The binder covers a mixed surface on ADP-ribose pyrophosphatase from Ornithobacterium, where loops bearing aromatic and other hydrophobic side chains lie alongside strands and short helical stretches that carry charged ones. It is a minibinder of 90 residues, folded into three helices. Every structure here is predicted, and every verdict on binding comes from a computed assessment of the interface, with nothing measured.

The target sequence is: MERLDAFTIRVYGILIHNNQLMRLKEPFWGEILYKMPGGGLEFGEGTLQCLARELKEELNLTLDQAELFYVQEDFIRSKFKTNEQLFTVYYKISCKNISDLQIIDKNIEEVNWINLDQLSPEDMSLPVDKIVVGKLLRELKN

The starting binder, which serves as the first baseline, is: QTAQELIKEFLDLQDELKGEVDKMAEEGQKPAFVKEKKRDVKSGVDHAFDVQMFMADDEEPDIERFKNILSKMIPHVKEVLAEVKKAAAQ

Predicted complex (target, then binder):
């Protein structure tokens, strides 16, 4: 197992509009991933700049408000680049103009809107997304 | 082929692709093509990271699923690399 000597940082948005969570459907090499919008932090930008850039690049959406919701607490080694440690950050967000939504990223097949009353952690493919959905649902109960 | 061998092959191809695209950028070749291919390199890496979170650490079926995904990604990167090398030649 390779020695850890780098981080990769991923930033995701929990976008809720009209009591529905945005979920991306991405076909991926014979699999289907259901995930939240976002991506990798680049040098020279902050986490909110990253999220704003990804929302614009992927979906033609302009980030409006953001509130830090979840920061990854557990150690996760990248299975892909085994010298890297993963770190993920989630914001609850709004966008200025949801009606301008356009799928720009060719990897996104579909945008789904999942009613919060029907939402389950199992609606997401990624383990950290499942944790975040669980946290979100617990907070909505109070 | 092991998952580690497939990962190494994919990463080596991505590094080569990045190198070819960066070289074209440094030489001022085909700026619109270079911009598109830089996005392709970034997108491939980003999606690979998302997929690794899809794979459960403790399940053997997830290891085979991971290997299957990599075996499909590798031919794609080879095609893009060939396209870039052709564009670089003129």
């Amino acid at each position: 197992m390779e020695r850890l000597d780098a981080f990769t940082i991923r930033v995701y948005g929990i976008l809720i509009h009209n009591n529905q969570l945005m979920r991306l459907k991405e076909p991926f090499w014979g699999e289907i991933l259901y995930k939240m919008p976002g991506g990798g932090l680049e040098f020279g930008e902050g986490t909110l700049q990253c999220l704003a850039r990804e929302l614009k690049e992927e979906l033609n959406l302009t980030l409006d408000q953001a509130e830090l919701f979840y920061v990854q607490e557990d150690f996760i080694r990248s299975k892909f680049k085994t010298n890297e440690q993963l770190f993920t950050v989630y914001y609850k967000i709004s966008c200025k103009n949801i009606s301008d939504l356009q799928i720009i990223d060719k990897n996104i097949e579909e945008v789904n809107w999942i009613n919060l009353d029907q939402l389950s952690p199992e609606d997401m493919s990624l383990p950290v997304d499942k944790i975040v959905v669980g946290k979100l649902l617990r907070e909505l109960k109070n | 082929q092991t998952a580690q061998e497939l990962i190494k092959e994919f990463l080596d191809l991505q590094d080569e692709l990045k190198g070819e695209v960066d070289k074209m950028a440094e030489e001022g070749q085909k700026p619109a093509f270079v911009k598109e291919k830089k996005r392709d390199v970034k997108s491939g890496v980003d999606h690979a990271f998302d997929v690794q979170m899809f794979m459960a650490d403790d399940e053997e079926p997830d290891i085979e699923r991971f290997k299957n995904i990599l075996s499909k990604m590798i031919p794609h990167v080879k095609e893009v690399l060939a396209e870039v090398k052709k564009a670089a030649a003129q």

Lys72, on the binder's third helix, rests against the target's Trp29, so what does K72I do? Predicted binding is weaker, and lysine stays. The mutant cannot be placed on the target with confidence, which leaves its contacts unknown. Perhaps a short, branched isoleucine cannot lie along the indole ring as the flexible lysine chain does.

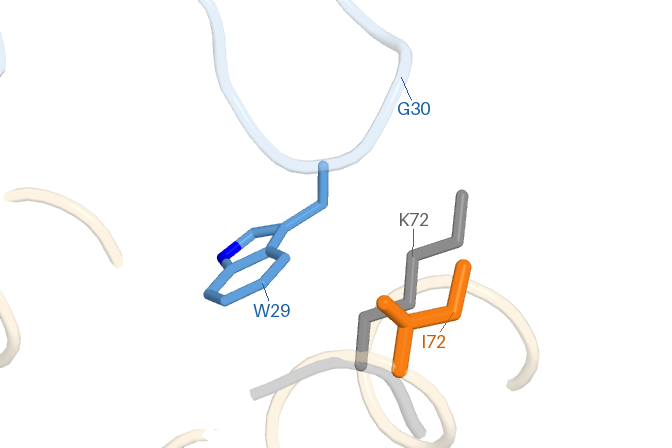
K72I is shown near the target's Trp29 and Gly30, with the old side chain in gray, the new one in orange and target residues in blue. Only one of the repeated predictions is pictured each time, with dashes for its possible hydrogen bonds; the text goes by what most predictions agree on, which may be fewer bonds.

What about F54D, on the second helix, where the binder's Phe54 sits against the target's Leu33, Ser125 and Leu126? This mutation is expected to hurt badly and is dropped. Again no reliable arrangement of the complex emerges. A likely explanation is that aspartate removes a broad nonpolar surface and offers two leucines a charge that is costly to bury.

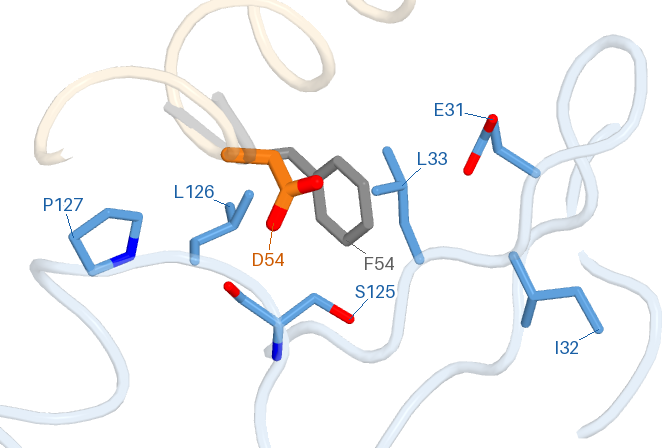
F54D is shown with target residues including Leu33, Ser125, Leu126 and Pro127.

Arg39, also on the binder's second helix, has no lasting contact with the target. How does R39Q fare? Predicted binding is much stronger, and this design becomes the baseline. Gln39 has no consistent partner on the target either, so the contacts do not explain the gain. An effect on the binder's own structure or overall charge is possible.

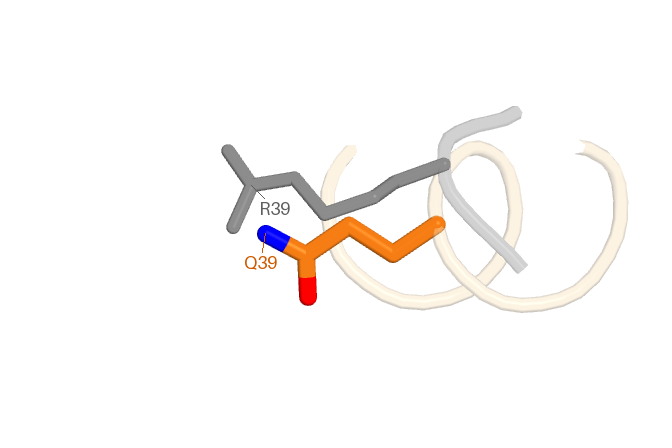
R39Q is shown on the binder, with no target residue close enough to draw.

On the third helix, the binder's Phe66 leans on the target's Phe80. What follows from F66M? It is expected to help, and joins R39Q in the baseline. Met66 only grazes Phe80, while the binder's Asp50 gains packing against the target's Lys35 and its Lys72 gains a hydrogen bond to the backbone of the target's Trp29. A flexible methionine may let the helices settle more comfortably across the site.

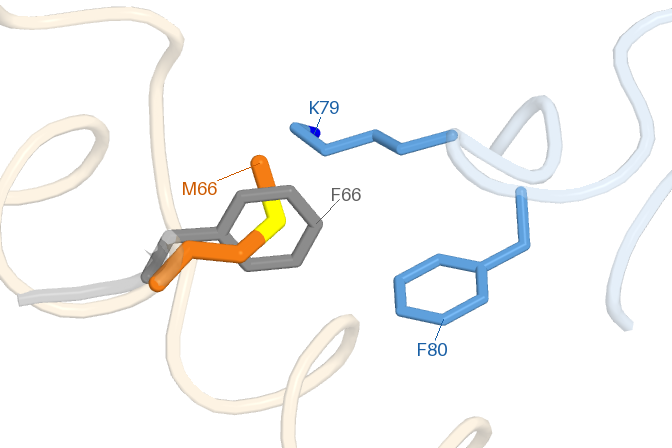
F66M is shown beside the target's Lys79 and Phe80.

The binder's Gln29 lies in a loop and makes no sustained contact with the target. What does Q29K bring? Weaker predicted binding, so glutamine is kept. Lys29 finds no regular partner, although a salt bridge appears elsewhere, between the binder's Asp40 and the target's Lys106. These contacts leave the decline unexplained.

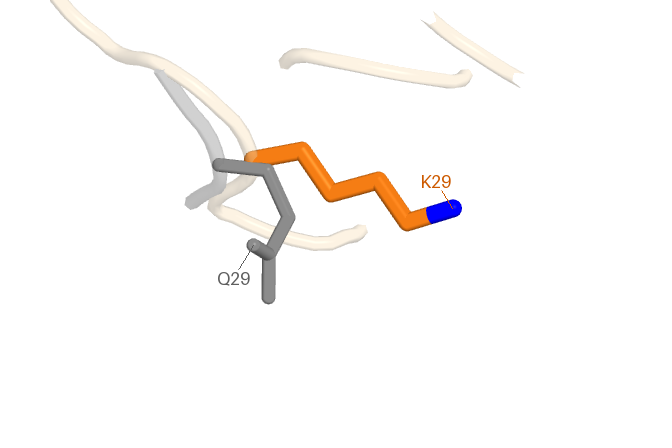
Q29K is shown on the binder, too far from the target for any of its residues to appear.

From the second helix, the binder's Phe49 covers Thr8, Arg10 and Leu86 on the target's strands. What happens with F49S? Predicted binding is far weaker, and the baseline stands. Ser49 touches only Arg10, and the contacts that the binder's Asp50 and Lys72 gained with F66M disappear. A new hydrogen bond from the backbone of the binder's Ala56 to the target's Lys79 does not compensate. Serine is probably too small to span this patch.

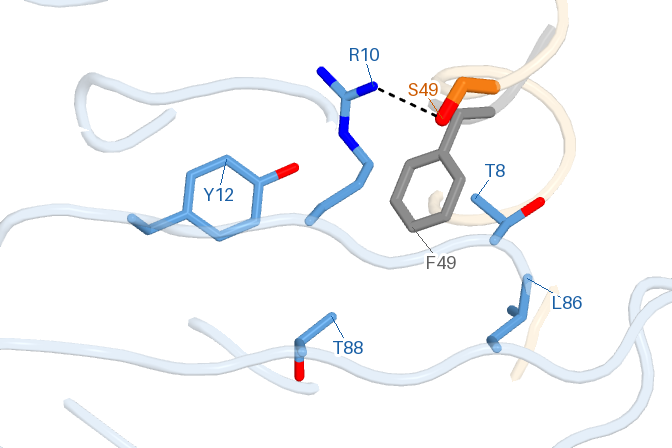
F49S is shown with the target's Thr8, Arg10, Tyr12, Leu86 and Thr88.

How does the binder respond to F10L, given that Phe10 on its first helix meets the target's Phe80? The mutation is expected to hurt and is not retained. Leu10 makes no dependable contact. The binder's Ala48 also loses its packing against Phe80, and its Gln52 against the target's Ser78, among other shifts. The larger ring may help hold the helices in position around this target loop.

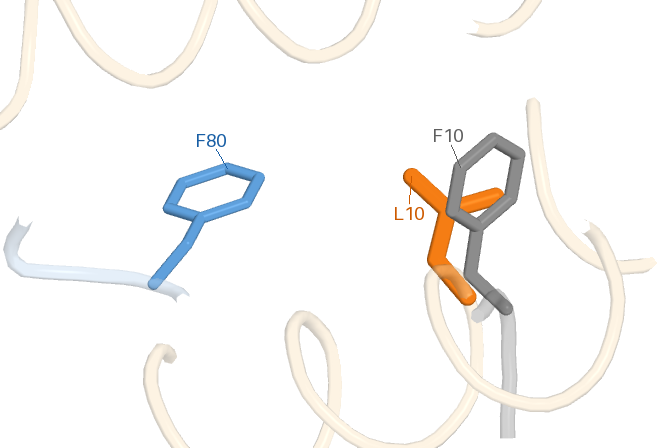
F10L is shown next to the target's Phe80.

Val51, on the binder's second helix, touches both Phe28 and Phe80 of the target. Does V51L change anything? Predicted binding is about the same, and the baseline keeps valine. Leu51 reaches the same two rings, which suggests that a slightly larger aliphatic side chain fits here without adding anything useful.

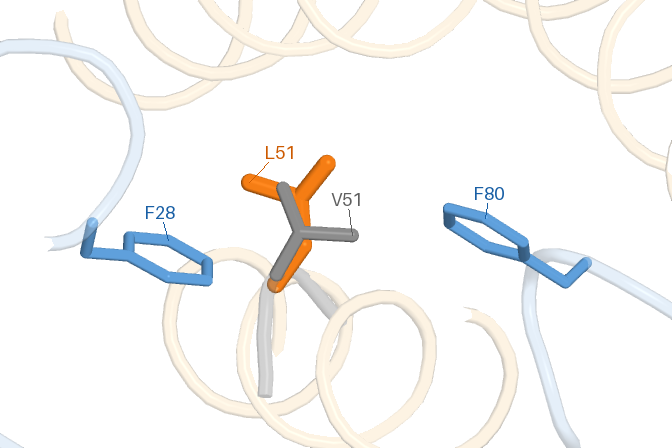
V51L is shown with the target's Phe28 and Phe80.

At the end of the second helix, the binder's Asp57 just brushes the target's Lys79. What comes of D57Y? Predicted binding is stronger, and the mutation is carried forward with R39Q and F66M. Tyr57 hydrogen bonds to the target's Gln72 and nestles against it and against Ile76, Leu86, Pro127 and Val128. The ring probably suits this largely nonpolar patch, while the glutamine provides a polar partner.

Other contacts move too. The binder's Lys42 gains salt bridges to the target's Glu58 and Asp105, while binder residues Phe10, Val51 and Asp58 lose their respective contacts with the target's Phe80, Phe28 and Lys79.

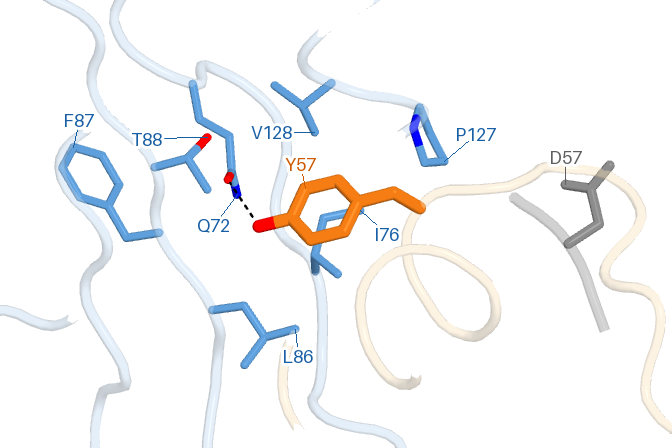
D57Y is shown with the old binder laid onto the new pose, near target residues including Gln72, Ile76, Leu86, Pro127 and Val128.

The binder's Gln52, on the second helix, hydrogen bonds to the target's Ser78 and to the backbone of Lys79 and Phe80, and lies against Ser78, Phe80 and Leu86. What is the effect of Q52E? There is little change in predicted binding, so glutamine remains. Glu52 preserves those contacts and adds packing against Lys79. Shape and the ability to accept hydrogen bonds, which the two side chains share, seem to matter more than charge.

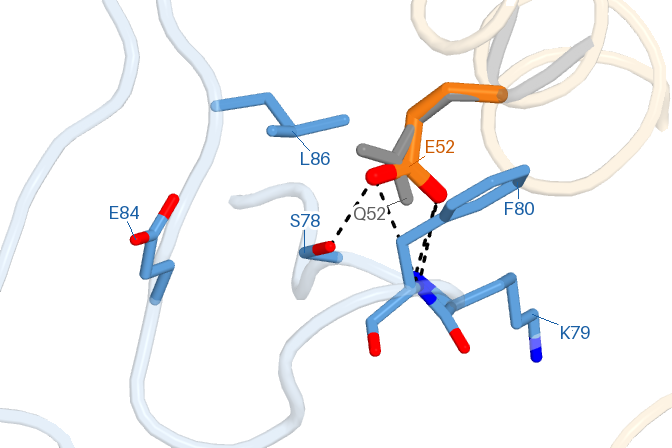
Q52E is shown with the target's Ser78, Lys79, Phe80, Glu84 and Leu86.

Nearby, the binder's Asp50 forms a salt bridge with the target's Lys35 and touches Phe28 and Leu33, but it also sits close to the like charge of Glu26. Which way does D50S tip the balance? It is expected to hurt greatly, and aspartate is retained. Ser50 keeps only the Phe28 contact, and the binder's Met53 comes away from the target's Leu126 and Pro127. Pairing with Lys35 appears to be worth much more than relief from repulsion.

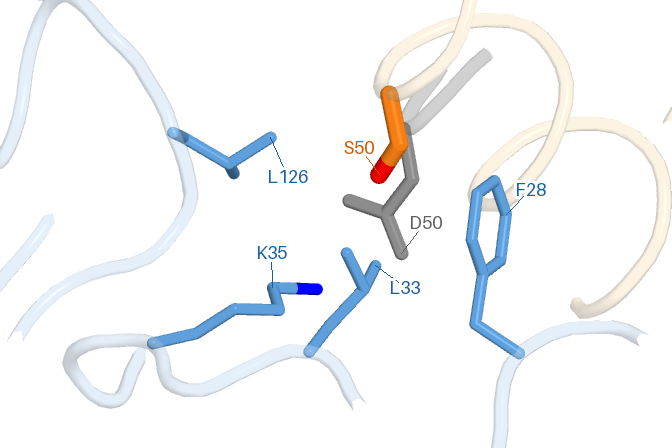
D50S is shown among the target's Phe28, Leu33, Lys35 and Leu126.

In the baseline, that same Met53 lies along the target's Leu126, Pro127 and Val128. How does M53I compare? Predicted binding is much weaker, and methionine stays. Ile53 touches the same residues, so its own partners do not explain the drop, but the binder's Tyr57 loses packing against the target's Gln72 and Leu86. Branching close to the backbone may disturb the fit of the tyrosine one helical turn away.

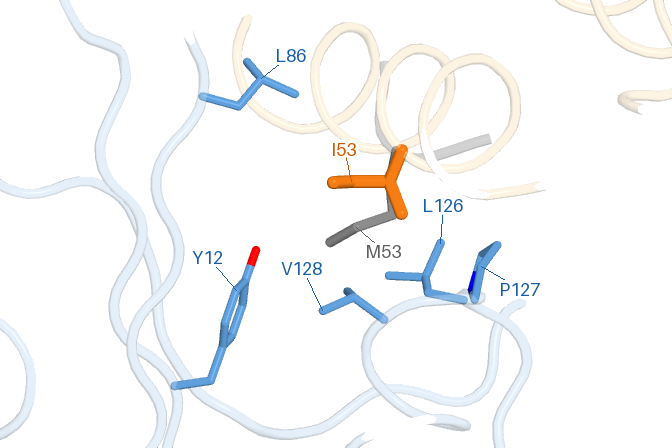
M53I is shown with the target's Tyr12, Leu86, Leu126, Pro127 and Val128.

The binder's Phe54 now contacts the target's Pro127 as well as Leu33, Ser125 and Leu126. What if F54Y adds a hydroxyl to its ring? The design is predicted to bind far more weakly and is set aside. Tyr54 retains only Leu126, and the binder's Tyr57 loses its hydrogen bond to the target's Gln72. The site may have neither room nor a suitable partner for the polar tip.

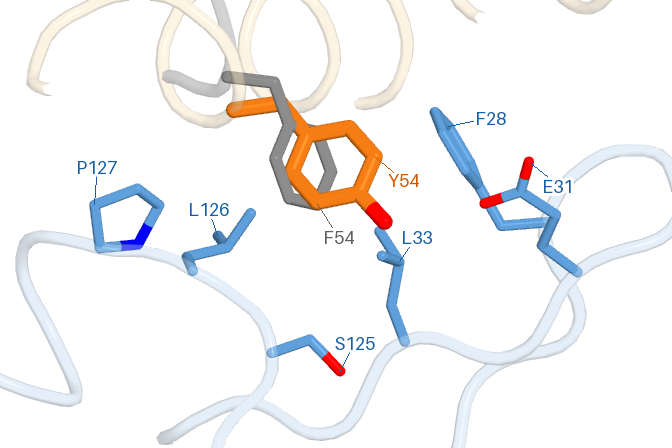
F54Y is shown with target residues including Leu33, Ser125, Leu126 and Pro127.

And what does F49L do where the binder's Phe49 spans the target's Thr8, Arg10 and Leu86? It is expected to hurt, leaving the baseline as it is. Leu49, like serine, reaches only Arg10. That arginine also exchanges its salt bridge with the binder's Asp46 for one with Asp50. Being hydrophobic seems insufficient here, and the reach of a flat ring probably matters.

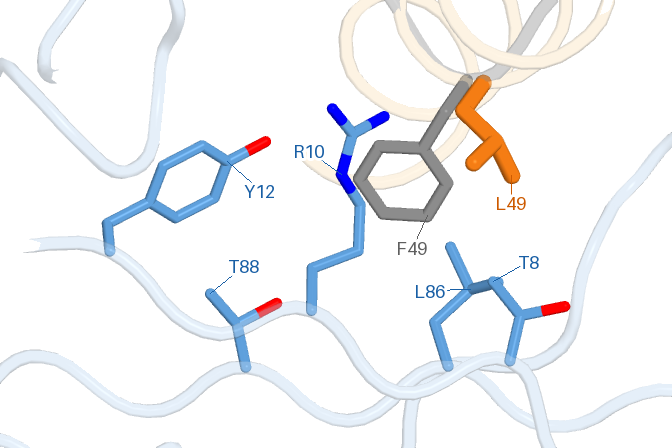
F49L is shown against the target's Thr8, Arg10, Tyr12, Leu86 and Thr88.

Suppose F54H puts a different ring where the binder's Phe54 meets the target's Leu33, Ser125, Leu126 and Pro127. What then? Predicted binding falls sharply, and phenylalanine is kept. His54 touches only Leu126, and the binder's Met53 parts from the target's Leu126 and Pro127. Aspartate, tyrosine and histidine differ in size but all add polarity, which suggests that this site prefers a wholly nonpolar side chain.

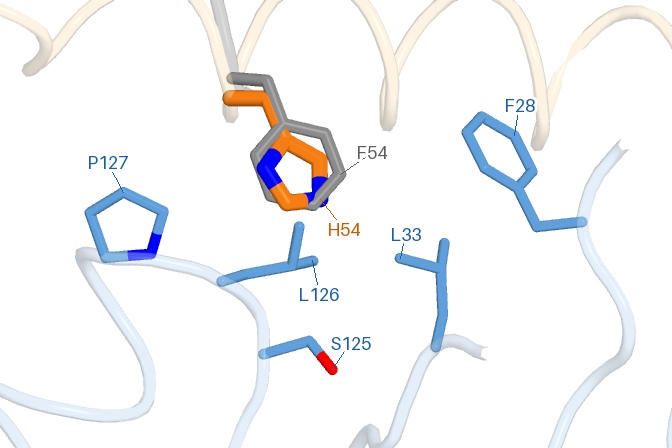
F54H is shown with the target's Phe28, Leu33, Ser125, Leu126 and Pro127.

Earlier in the second helix, the binder's Lys42 makes salt bridges with the target's Glu54, Glu58 and Asp105. Where does K42N leave the design? Predicted binding is essentially unchanged, and lysine stays in the baseline. Asn42 has no persistent contact with the target. The lost bridges may contribute little on balance, perhaps because water satisfies these charges nearly as well.

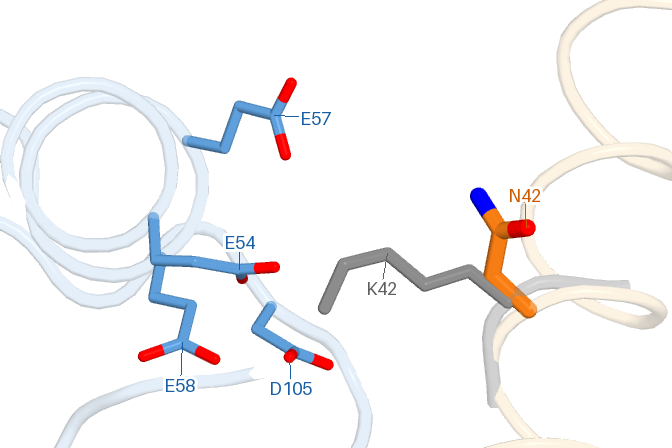
K42N is shown near the target's Glu54, Glu57, Glu58 and Asp105.

In the current baseline, the binder's Val51 touches only the target's Phe80. What does V51Y do? It is expected to hurt severely and is not adopted. Tyr51 still meets Phe80, but binder residues Asp50, Met53 and Phe54 lose their respective contacts with the target's Phe28, Leu126 and Ser125. Since leucine is tolerated in an earlier baseline, the bulkier, rigid ring may be pushing this stretch of helix out of place.

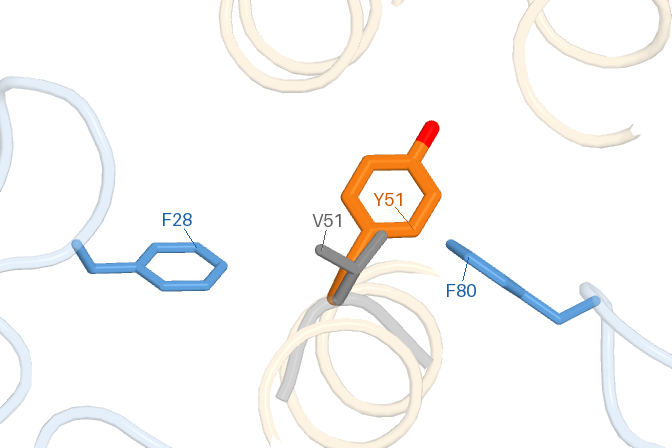
V51Y is shown alongside the target's Phe28 and Phe80.

The best design of the series carries R39Q, F66M and D57Y. Its interface is modelled with confidence, and its predicted binding is far stronger than that of the starting binder.

Its sequence is: QTAQELIKEFLDLQDELKGEVDKMAEEGQKPAFVKEKKQDVKSGVDHAFDVQMFMAYDEEPDIERMKNILSKMIPHVKEVLAEVKKAAAQ

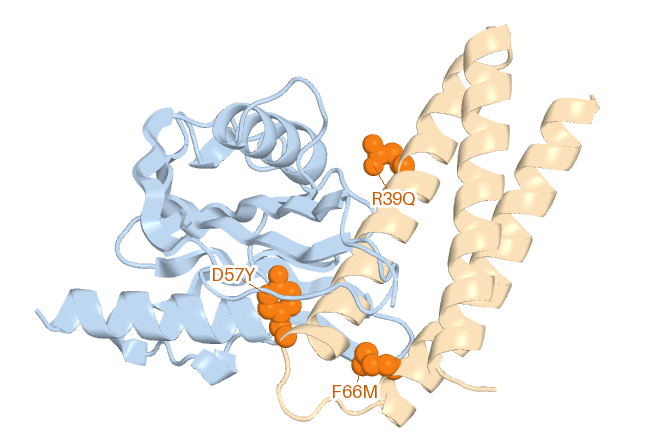
The whole complex is shown with the target in pale blue, the binder in pale orange and the side chains that differ from the start as orange spheres.

What, then, does this target want from a binder? The predictions favor an interface carried by the second helix, with Phe49 across the target's Thr8, Arg10 and Leu86, and Asp50 paired with the target's Lys35. They favor an unbranched Met53 and a nonpolar Phe54 around the target's Leu126 and Pro127, and Tyr57 reaching the patch by the target's Gln72 and Ile76. Binder position 52 accepts glutamine or glutamate for hydrogen bonding to the target's Ser78 loop, and position 51 suits a modest aliphatic side chain.

On the binder's flanking helices, the predictions prefer phenylalanine at 10, methionine at 66 and lysine at 72, the last lying against the target's Trp29. They also prefer glutamine at binder positions 29 and 39 to the positive residues compared there, for reasons the contacts do not reveal, while the salt bridges of Lys42 appear dispensable. The changes they most disfavor all fall in the core of the second helix: shrinking the ring at 49, removing the carboxylate at 50, placing a bulky ring at 51, branching the side chain at 53 and adding polarity at 54.